# Side-chain changes in a nanobody against an Asgard ferredoxin-type protein

The target was a 4Fe-4S ferredoxin-type domain-containing protein from the Asgard group.

Target sequence: MRVNSENYTVTKTAKAIIVDPKLCKGCHICISVCPHGVLKKSEVVDNRGFFLPKIVDIEACKLCKLCELECPDFAISVAEIED

Starting nanobody, numbered sequentially along the chain: EVQLVESGGGLVQPGGSLRLSCAASGRILLIIKEAWYRQAPGKGRELVAGIYESGLIRYADSVKGRFTISRDNAKNTLYLQMNSLRPEDTAVYYCAAYVLPLTGPSSPNPTVEEYWGQGTLVTVSS

Predicted structure:
């Protein structure tokens, strides 16, 4: 469903966590600060030599945004969409 | 279709100022983060400044204290105020927006849609 921000009617809550592969350098601070096991280290190295975090359990996310706050590279984002 | 259009580039002397704008049009999805990137001739594209949906801001070290990113939600426009410009700031500047489609219940691994403007040239030269 595509949504114009001026015209969107929100009917339920959704959560998103995005790791930007252009910016992430695999420091894994986001994994360490997450208290709910939402993120794990990837098993496969990327083309820059980094093991990026991956989202393994989005439903456990409580939207605390610690991962976003603590990321030094502007790479991980957390958003809530209220329906 | 979402489109991003940059404006405000031009020729300016060292020490001068420019304000770049990035106007978003079309059906705008939830915006997770927005950013300005730049690319000098023969170089890779680099992050200049970014703003999260939460309002948290990050700057590249090379522009801290000289550039200010901001967003006007009413105009759906992202800005970059560039002060104390230097010849090394010469580049094509691009805005980018990272959005998530809202189609009802999402999968556990949501897909980001990434939109880029066509770029606006900034030249800092005597």
């Amino acid at each position: 469903m595509r949504v114009n921000s001026e015209n969107y009617t929100v009917t339920k809550t959704a959560k998103a966590i995005i790791v930007d592969p252009k910016l992430c350098k695999g420091c894994h601070i986001c994994i360490s600060v997450c208290p709910h096991g939402v993120l794990k280290k990837s098993e496969v190295v990327d083309n820059r030599g980094f093991f990026l975090p991956k989202i393994v359990d989005i439903e456990a996310c409580k939207l605390c945004k610690l991962c976003e706050l603590e990321c030094p590279d502007f790479a991980i984002s957390v958003a809530e969409i209220e329906d | 279709e979402v489109q991003l259009v940059e404006s405000g580039g031009g020729l300016v002397q060292p020490g001068g100022s420019l304000r770049l704008s990035c106007a978003a049009s079309g059906r705008i999805l939830l915006i997770i983060k927005e950013a300005w990137y730049r690319q000098a001739p023969g170089k890779g594209r680099e992050l200049v400044a970014g703003i999260y949906e939460s309002g948290l801001i990050r700057y590249a070290d090379s522009v801290k204290g000289r550039f200010t990113i901001s967003r006007d939600n009413a105009k759906n426009t992202l800005y970059l105020q560039m002060n104390s410009l230097r010849p090394e700031d010469t580049a094509v500047y691009y805005c980018a927006a990272y959005v998530l489609p809202l189609t009802g219940p999402s999968s556990p691994n949501p897909t980001v849609e990434e939109y880029w403007g066509q770029g606006t040239l900034v030249t800092v030269s005597s």

All structures and outcomes described here came from computed predictions rather than measurements.

## Round 1: Ser54Ile

For this binder, Ser54Ile was predicted to hinder binding severely. In the starting design, Ser54 of CDR2 made a hydrogen bond to the target's Glu68, whereas the variant could not be placed reliably on the target. Isoleucine removed the hydroxyl and added a branched hydrocarbon, probably a poor neighbour for a carboxylate. The starting design remained the parent sequence.

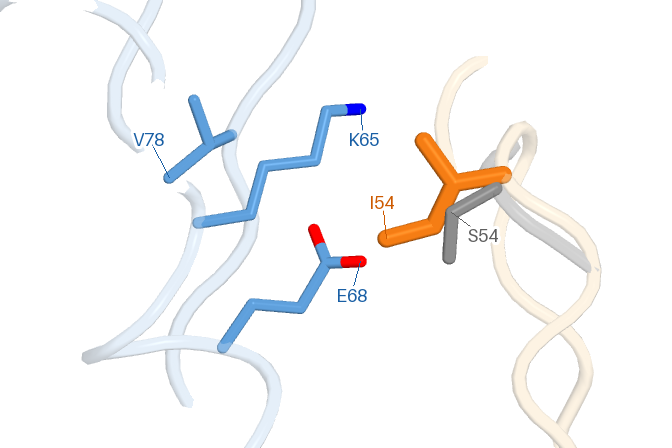
Ser54Ile laid onto the parent's pose near target Lys65, Glu68 and Val78, with the old side chain in gray, the new one in orange and target residues in blue. These views use one predicted model apiece and draw its polar contacts as dashes; the text goes by what most predictions agree on, which may be fewer bonds.

## Round 2: Tyr52Phe and Leu102Ile

Once Tyr52Phe and Leu102Ile were in the sequence, predicted affinity was lower, and neither was kept. Tyr52 in CDR2 had rested against target Glu68, Phe74 and Ser77 and hydrogen-bonded to the backbone of Ile76, while Leu102 in CDR3 only grazed target Ile81. The variant's pose was uncertain. Loss of the tyrosine hydroxyl was a plausible cause, but the two changes were not tested apart.

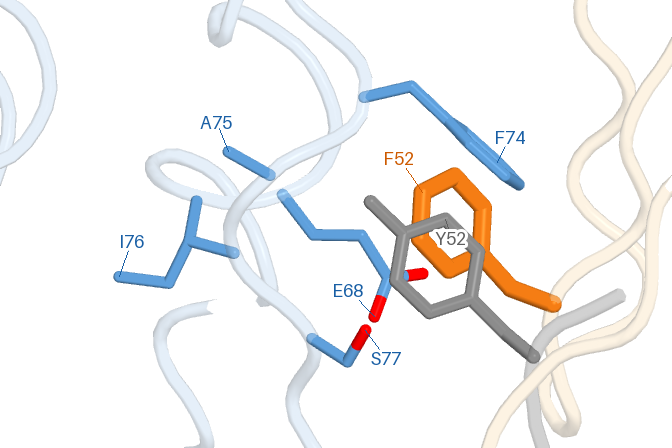
Tyr52Phe beside target Glu68, Phe74, Ile76 and Ser77.

## Round 3: Val112Leu

The Val112Leu variant showed improved predicted binding and became the parent sequence. Both side chains at this CDR3 position lay against Ile18, on a target strand, and the longer leucine may have fitted that hydrophobic surface better. The pose also shifted, so that binder Lys33 gained a hydrogen bond to target Ser77 and binder Arg58 met target Pro72. Some of the benefit could therefore have arisen away from the change itself.

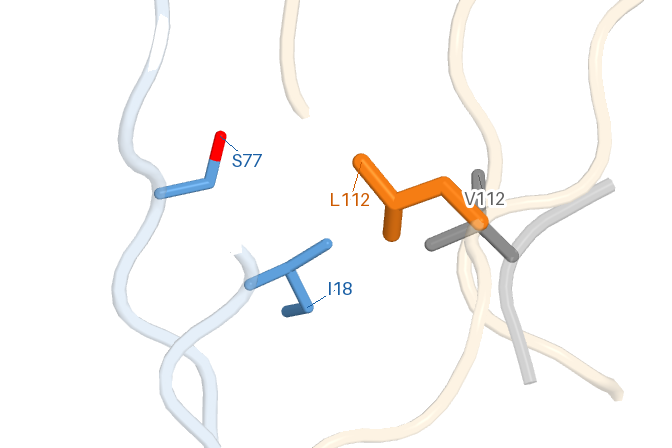
Val112Leu near target Ile18 and Ser77, with the old binder laid onto the new pose.

## Round 4: Lys33Ser and Tyr52Trp

Together, Lys33Ser and Tyr52Trp greatly hindered modelled binding and were dropped. Lys33 in CDR1 had leaned on target Phe74 and hydrogen-bonded to its backbone and to Ser77, the same patch that binder Tyr52 occupied. No dependable complex emerged for the variant. Serine was probably too short to stand in for lysine, and tryptophan may have crowded the site, though either could have dominated.

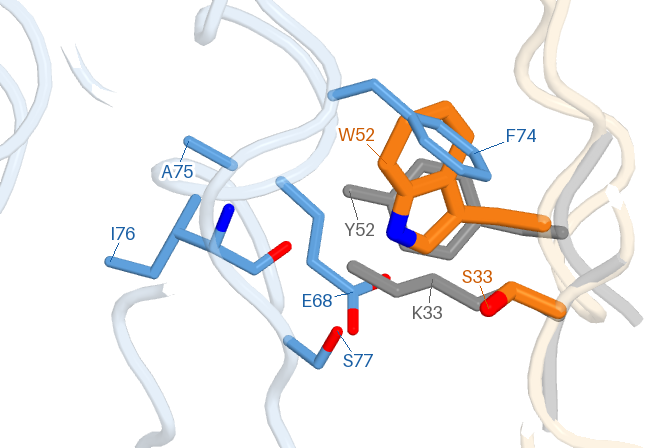
Tyr52Trp and Lys33Ser overlaid on the parent's pose, with target Glu68, Phe74, Ile76 and Ser77.

## Round 5: Tyr98Asn

With Tyr98Asn in place, computed affinity fell, so the tyrosine stayed. This CDR3 residue had only brushed target Asp20 and Phe74, and asparagine made no persistent contact. The binder nevertheless moved: its Lys33 traded the hydrogen bond to target Ser77 for a salt bridge with Asp20, its Tyr52 gained packing on target Ile76, and its Arg58 left target Pro72. The ring at position 98 may thus have helped set the binder's orientation.

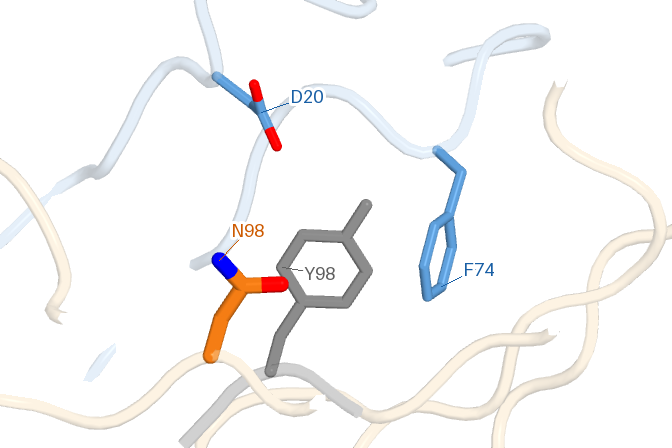
Tyr98Asn with target Asp20 and Phe74.

## Round 6: Tyr52Arg and Pro105Gly

The variant carrying Tyr52Arg and Pro105Gly showed sharply reduced predicted binding and was set aside. Its position on the target was unresolved. Arginine might seem a natural partner for target Glu68, but it may have been unable to reproduce the tyrosine's packing and its bond to the target's Ile76 backbone. Pro105 had no stable target contact, although glycine there could have done harm by loosening CDR3.

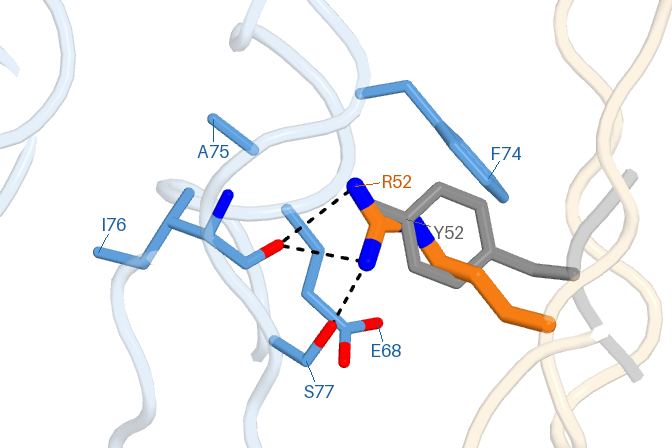
Tyr52Arg alongside target Glu68, Phe74, Ile76 and Ser77.

## Round 7: Gly50Phe

Gly50Phe was predicted to hinder binding badly and was not retained. Gly50 in CDR2 had made only glancing contact with target Phe74, against which binder Lys33, Ala35, Leu47, Tyr52 and Arg58 were gathered. The variant gave no trustworthy pose. Most likely the absence of a side chain left room for the target's ring, and a second ring competed for that space.

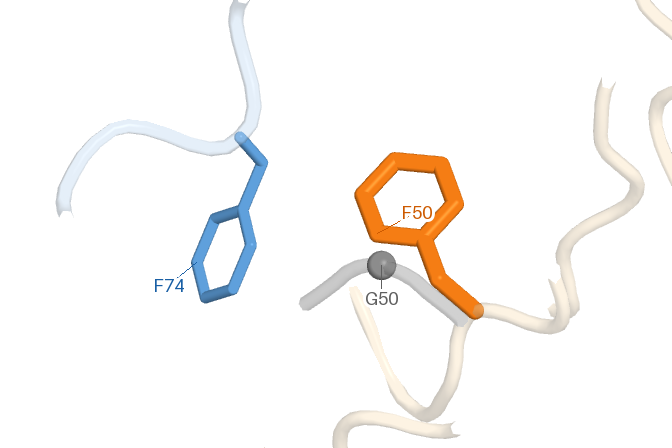
Gly50Phe next to target Phe74.

## Round 8: Gly50Trp and Leu112Tyr

Once Gly50Trp and Leu112Tyr were introduced, expected affinity was far lower, and the parent sequence stood. The new side chains' contacts could not be assigned with confidence. Tryptophan presumably crowded target Phe74, as phenylalanine seemed to have done. Tyrosine may also have suited target Ile18 less well than leucine, but the change at position 50 could have accounted for the whole loss.

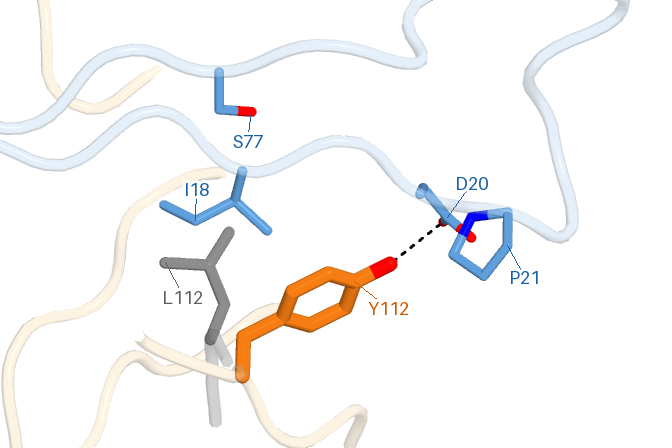
Leu112Tyr with target Ile18, Asp20, Pro21 and Ser77.

## Round 9: Leu102Asp

The Leu102Asp variant showed essentially unchanged predicted binding and was not carried forward. Neither residue held a lasting contact with the target. Further along CDR3, Pro108, Asn109 and Pro110 lost their packing on target Ile58, Ile55 and Ala16, respectively. That this cost so little suggested that those contacts were peripheral.

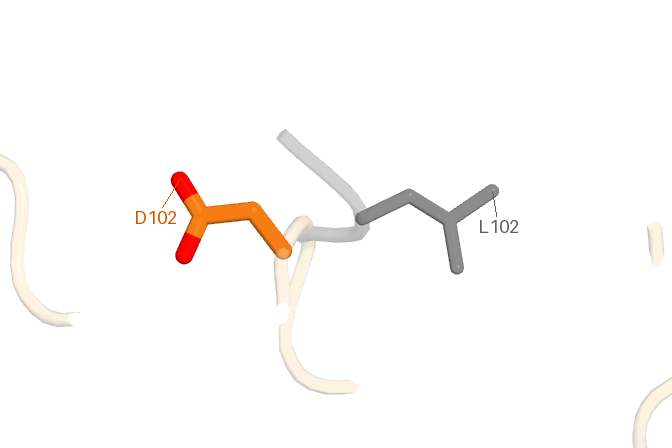
Leu102Asp with the old binder laid onto the new pose and no target residue near enough to draw.

## Round 10: Gly50Gln

For this binder, Gly50Gln strongly hindered computed binding, and glycine was retained. The light contact with target Phe74 again gave way to an ill-defined complex. Since a flexible, polar side chain fared poorly just as an aromatic one had, the difficulty at position 50 appeared to be a lack of space.

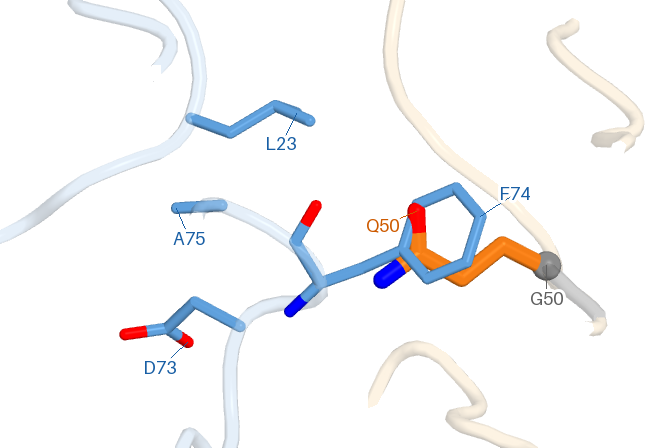
Gly50Gln superimposed on the parent's pose, with target Leu23, Asp73, Phe74 and Ala75.

## Round 11: Tyr52Gln and Leu102Arg

With Tyr52Gln and Leu102Arg in the sequence, predicted affinity rose, and this became the parent sequence. Gln52 kept the packing on target Glu68 and Phe74 and the hydrogen bond to the Ile76 backbone, and it hydrogen-bonded to Ser77 where tyrosine had simply packed. Its amide apparently supplied the polar character that phenylalanine lacked.

Arg102, like the leucine, found no regular partner. Elsewhere, binder Lys33 gained a salt bridge with target Asp20, binder Ser54 picked up the hydrogen bond to target Glu68 seen in the starting design, and binder Glu114 no longer sat close to the like charge of Asp20. The gain could not be assigned to either change alone.

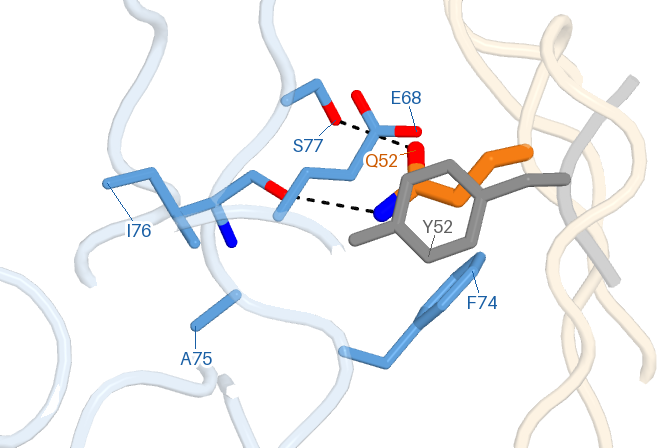
Tyr52Gln among target Glu68, Phe74, Ile76 and Ser77.

## Round 12: Lys33Val and Leu100Tyr

The Lys33Val and Leu100Tyr variant showed much weaker modelled binding and was discarded. It had no convincing pose. Valine could offer neither the lysine's salt bridge to target Asp20 nor a side-chain hydrogen bond to the Phe74 backbone. In CDR3, tyrosine may have been too large for the spot where Leu100 met target Ile81. As in round 4, a second change obscured the cost of losing the lysine.

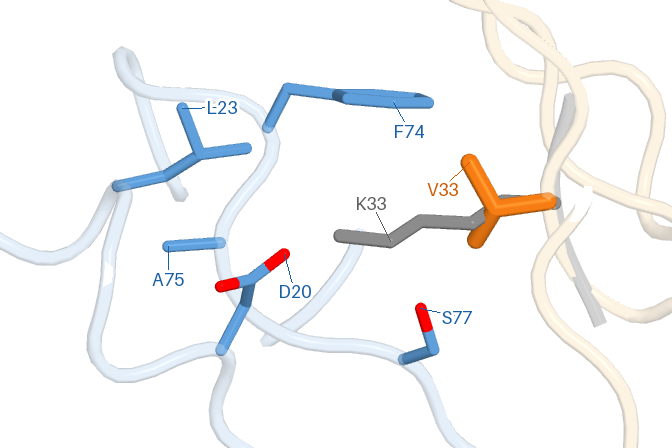
Lys33Val laid onto the parent's pose, with target Asp20, Leu23, Phe74 and Ser77.

## Round 13: Ser54Asn and Tyr98His

Ser54Asn with Tyr98His was predicted to hinder binding severely, leaving the parent sequence as it was. Ser54 had been hydrogen-bonded to target Glu68, and Tyr98 had just reached target Asp20. Both replacements could in principle form hydrogen bonds, yet the variant found no reliable placement. Size and geometry may have mattered as much as polarity at one or both sites.

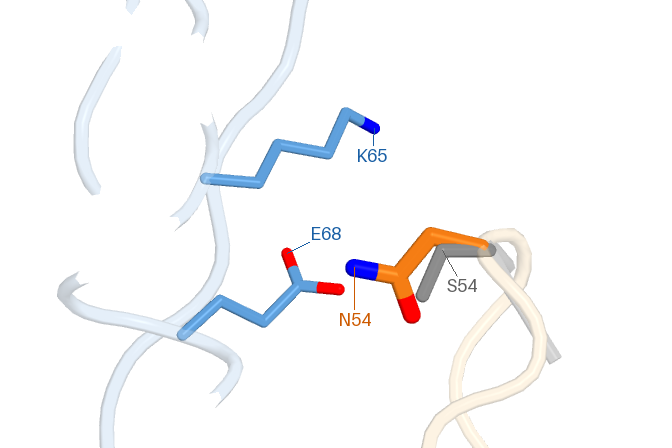
Ser54Asn overlaid on the parent's pose beside target Lys65 and Glu68.

## Round 14: Gln52Tyr and Leu100Val

Once Gln52Tyr and Leu100Val were in, computed affinity was higher, and both passed into the parent sequence. The restored tyrosine kept the contacts with target Glu68, Phe74 and the Ile76 backbone but lacked glutamine's bond to Ser77. Val100 lay against target Ile81, as leucine had.

The pose shifted, and binder Lys33 switched from target Asp20 back to Ser77. Binder Ser54 lost its bond to target Glu68, binder Pro108 lost a backbone hydrogen bond with target Ile17, and binder Glu114 again approached target Asp20. These contacts did not readily explain the improvement.

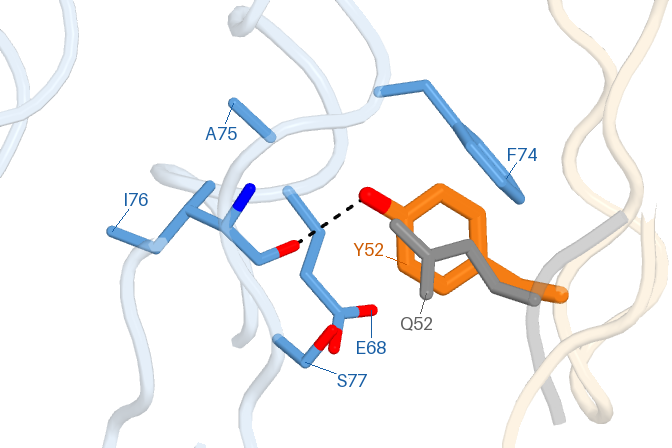
Gln52Tyr with target Glu68, Phe74, Ile76 and Ser77.

## Round 15: Glu34Trp and Ile51Phe

The variant with Glu34Trp and Ile51Phe showed greatly reduced predicted binding and was not kept. Glu34 in CDR1 and Ile51 in CDR2 had each only skimmed target Phe74, and the new complex was too uncertain to interpret. Both adjoined binder residues that held the Phe74 ring, so large aromatics may have distorted that part of the nanobody.

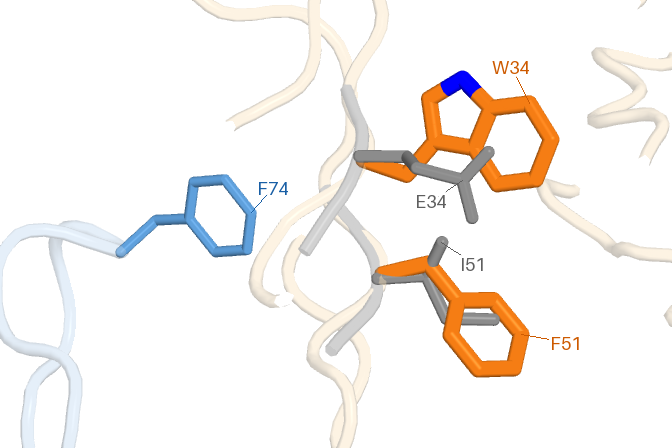
Glu34Trp and Ile51Phe superimposed on the parent's pose near target Phe74.

## Round 16: Glu53Trp and Val100Phe

For this binder, Glu53Trp with Val100Phe hindered modelled binding by a wide margin, and both were dropped. Glu53 in CDR2 had no consistent partner, whereas tryptophan reached target Met1. Phe100 kept target Ile81 and added Val3.

In the shifted pose, binder Ile32 and Tyr52 gained packing on target Met1 and Ser77, respectively, and binder Asn109 bonded to the backbone of target Val19, while binder Arg58 lost target Pro72. The added contacts may have come at the price of a poorer overall fit.

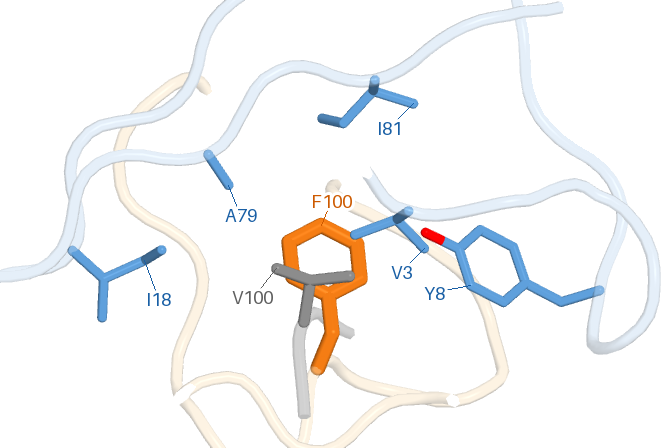
Val100Phe with target Val3, Tyr8, Ile18, Ala79 and Ile81.

## Round 17: Glu34Val and Gly50Leu

With Glu34Val and Gly50Leu in place, expected affinity dropped steeply, and the parent sequence was retained. Both original residues had lightly touched target Phe74, and the variant yielded no credible pose. Leucine probably intruded on the ring's space, in keeping with the other replacements of Gly50, so little could be concluded about Glu34Val.

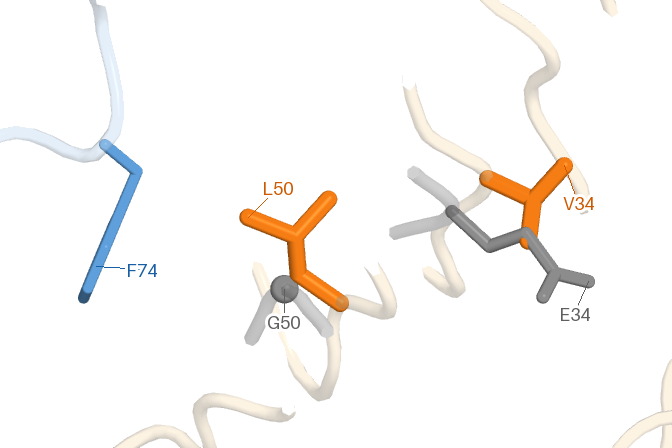
Gly50Leu and Glu34Val beside target Phe74.

## Round 18: Ile51Val and Leu56Asn

The Ile51Val and Leu56Asn variant showed reduced predicted binding and was not adopted. Valine preserved the marginal contact with target Phe74. Leu56 in CDR2 had covered Glu68 and Leu69 on the target's helix, but asparagine touched only Leu69. Although binder Tyr52 gained packing on target Ser77, poorer nonpolar cover of the helix may have outweighed it. An effect of Ile51Val could not be excluded.

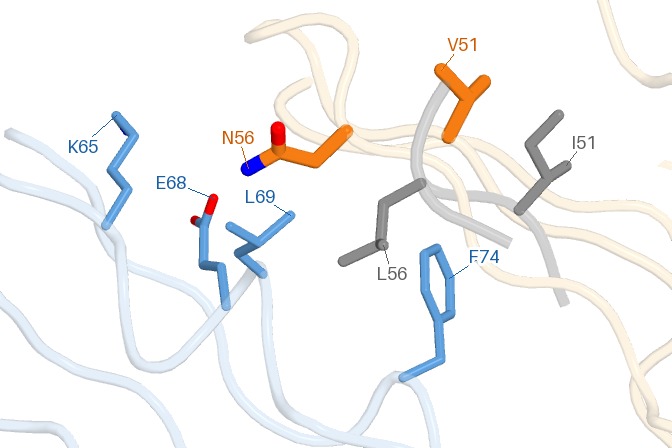
Leu56Asn and Ile51Val with target Lys65, Glu68, Leu69 and Phe74.

## The design carrying Leu100Val, Leu102Arg and Val112Leu

The best design was the parent sequence from round 14. It had a confidently modelled interface and was predicted to bind far better than the starting nanobody.

Final sequence: EVQLVESGGGLVQPGGSLRLSCAASGRILLIIKEAWYRQAPGKGRELVAGIYESGLIRYADSVKGRFTISRDNAKNTLYLQMNSLRPEDTAVYYCAAYVVPRTGPSSPNPTLEEYWGQGTLVTVSS

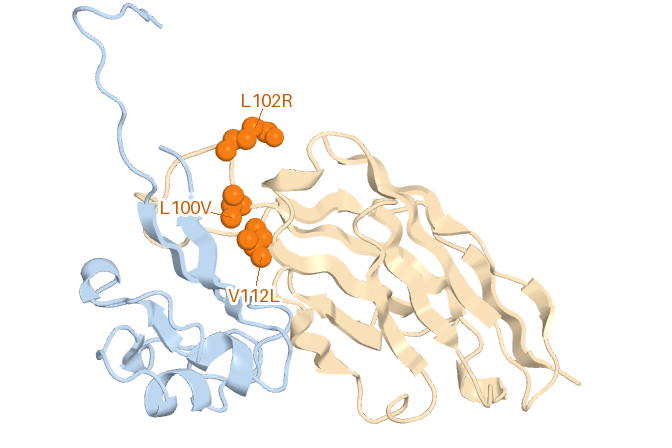
The whole final complex, with the target in pale blue, the binder in pale orange and side chains that differ from the start as orange spheres.

## What the predictions favored

The predictions favored a binder built around target Phe74, with binder Lys33, Ala35, Leu47, Tyr52 and Arg58 against it and Gly50 apparently leaving it room. Long polar side chains also engaged the target backbone: Lys33 at Phe74, Arg58 at Leu69 and Cys71, and residue 52 at Ile76. Tyrosine and glutamine both served at position 52, whereas phenylalanine, tryptophan and arginine appeared only in poorer double variants.

Around that centre, aliphatic side chains did best: leucine at 112 on target Ile18, valine or leucine at 100 on target Ile81, and leucine at 56 on the target helix. Binder Glu114 formed a salt bridge with target Lys22 despite the nearby Asp20, and position 102 appeared to accept either charge. Keeping the small Ser54 and the aromatic Tyr98 was also favored, though neither was a prominent contact in the final model.

The predictions argued most clearly against filling position 50, and more tentatively against shortening Lys33 or adding bulky aromatics at binder positions 34, 51, 53 and 100, since those changes were only tried in pairs.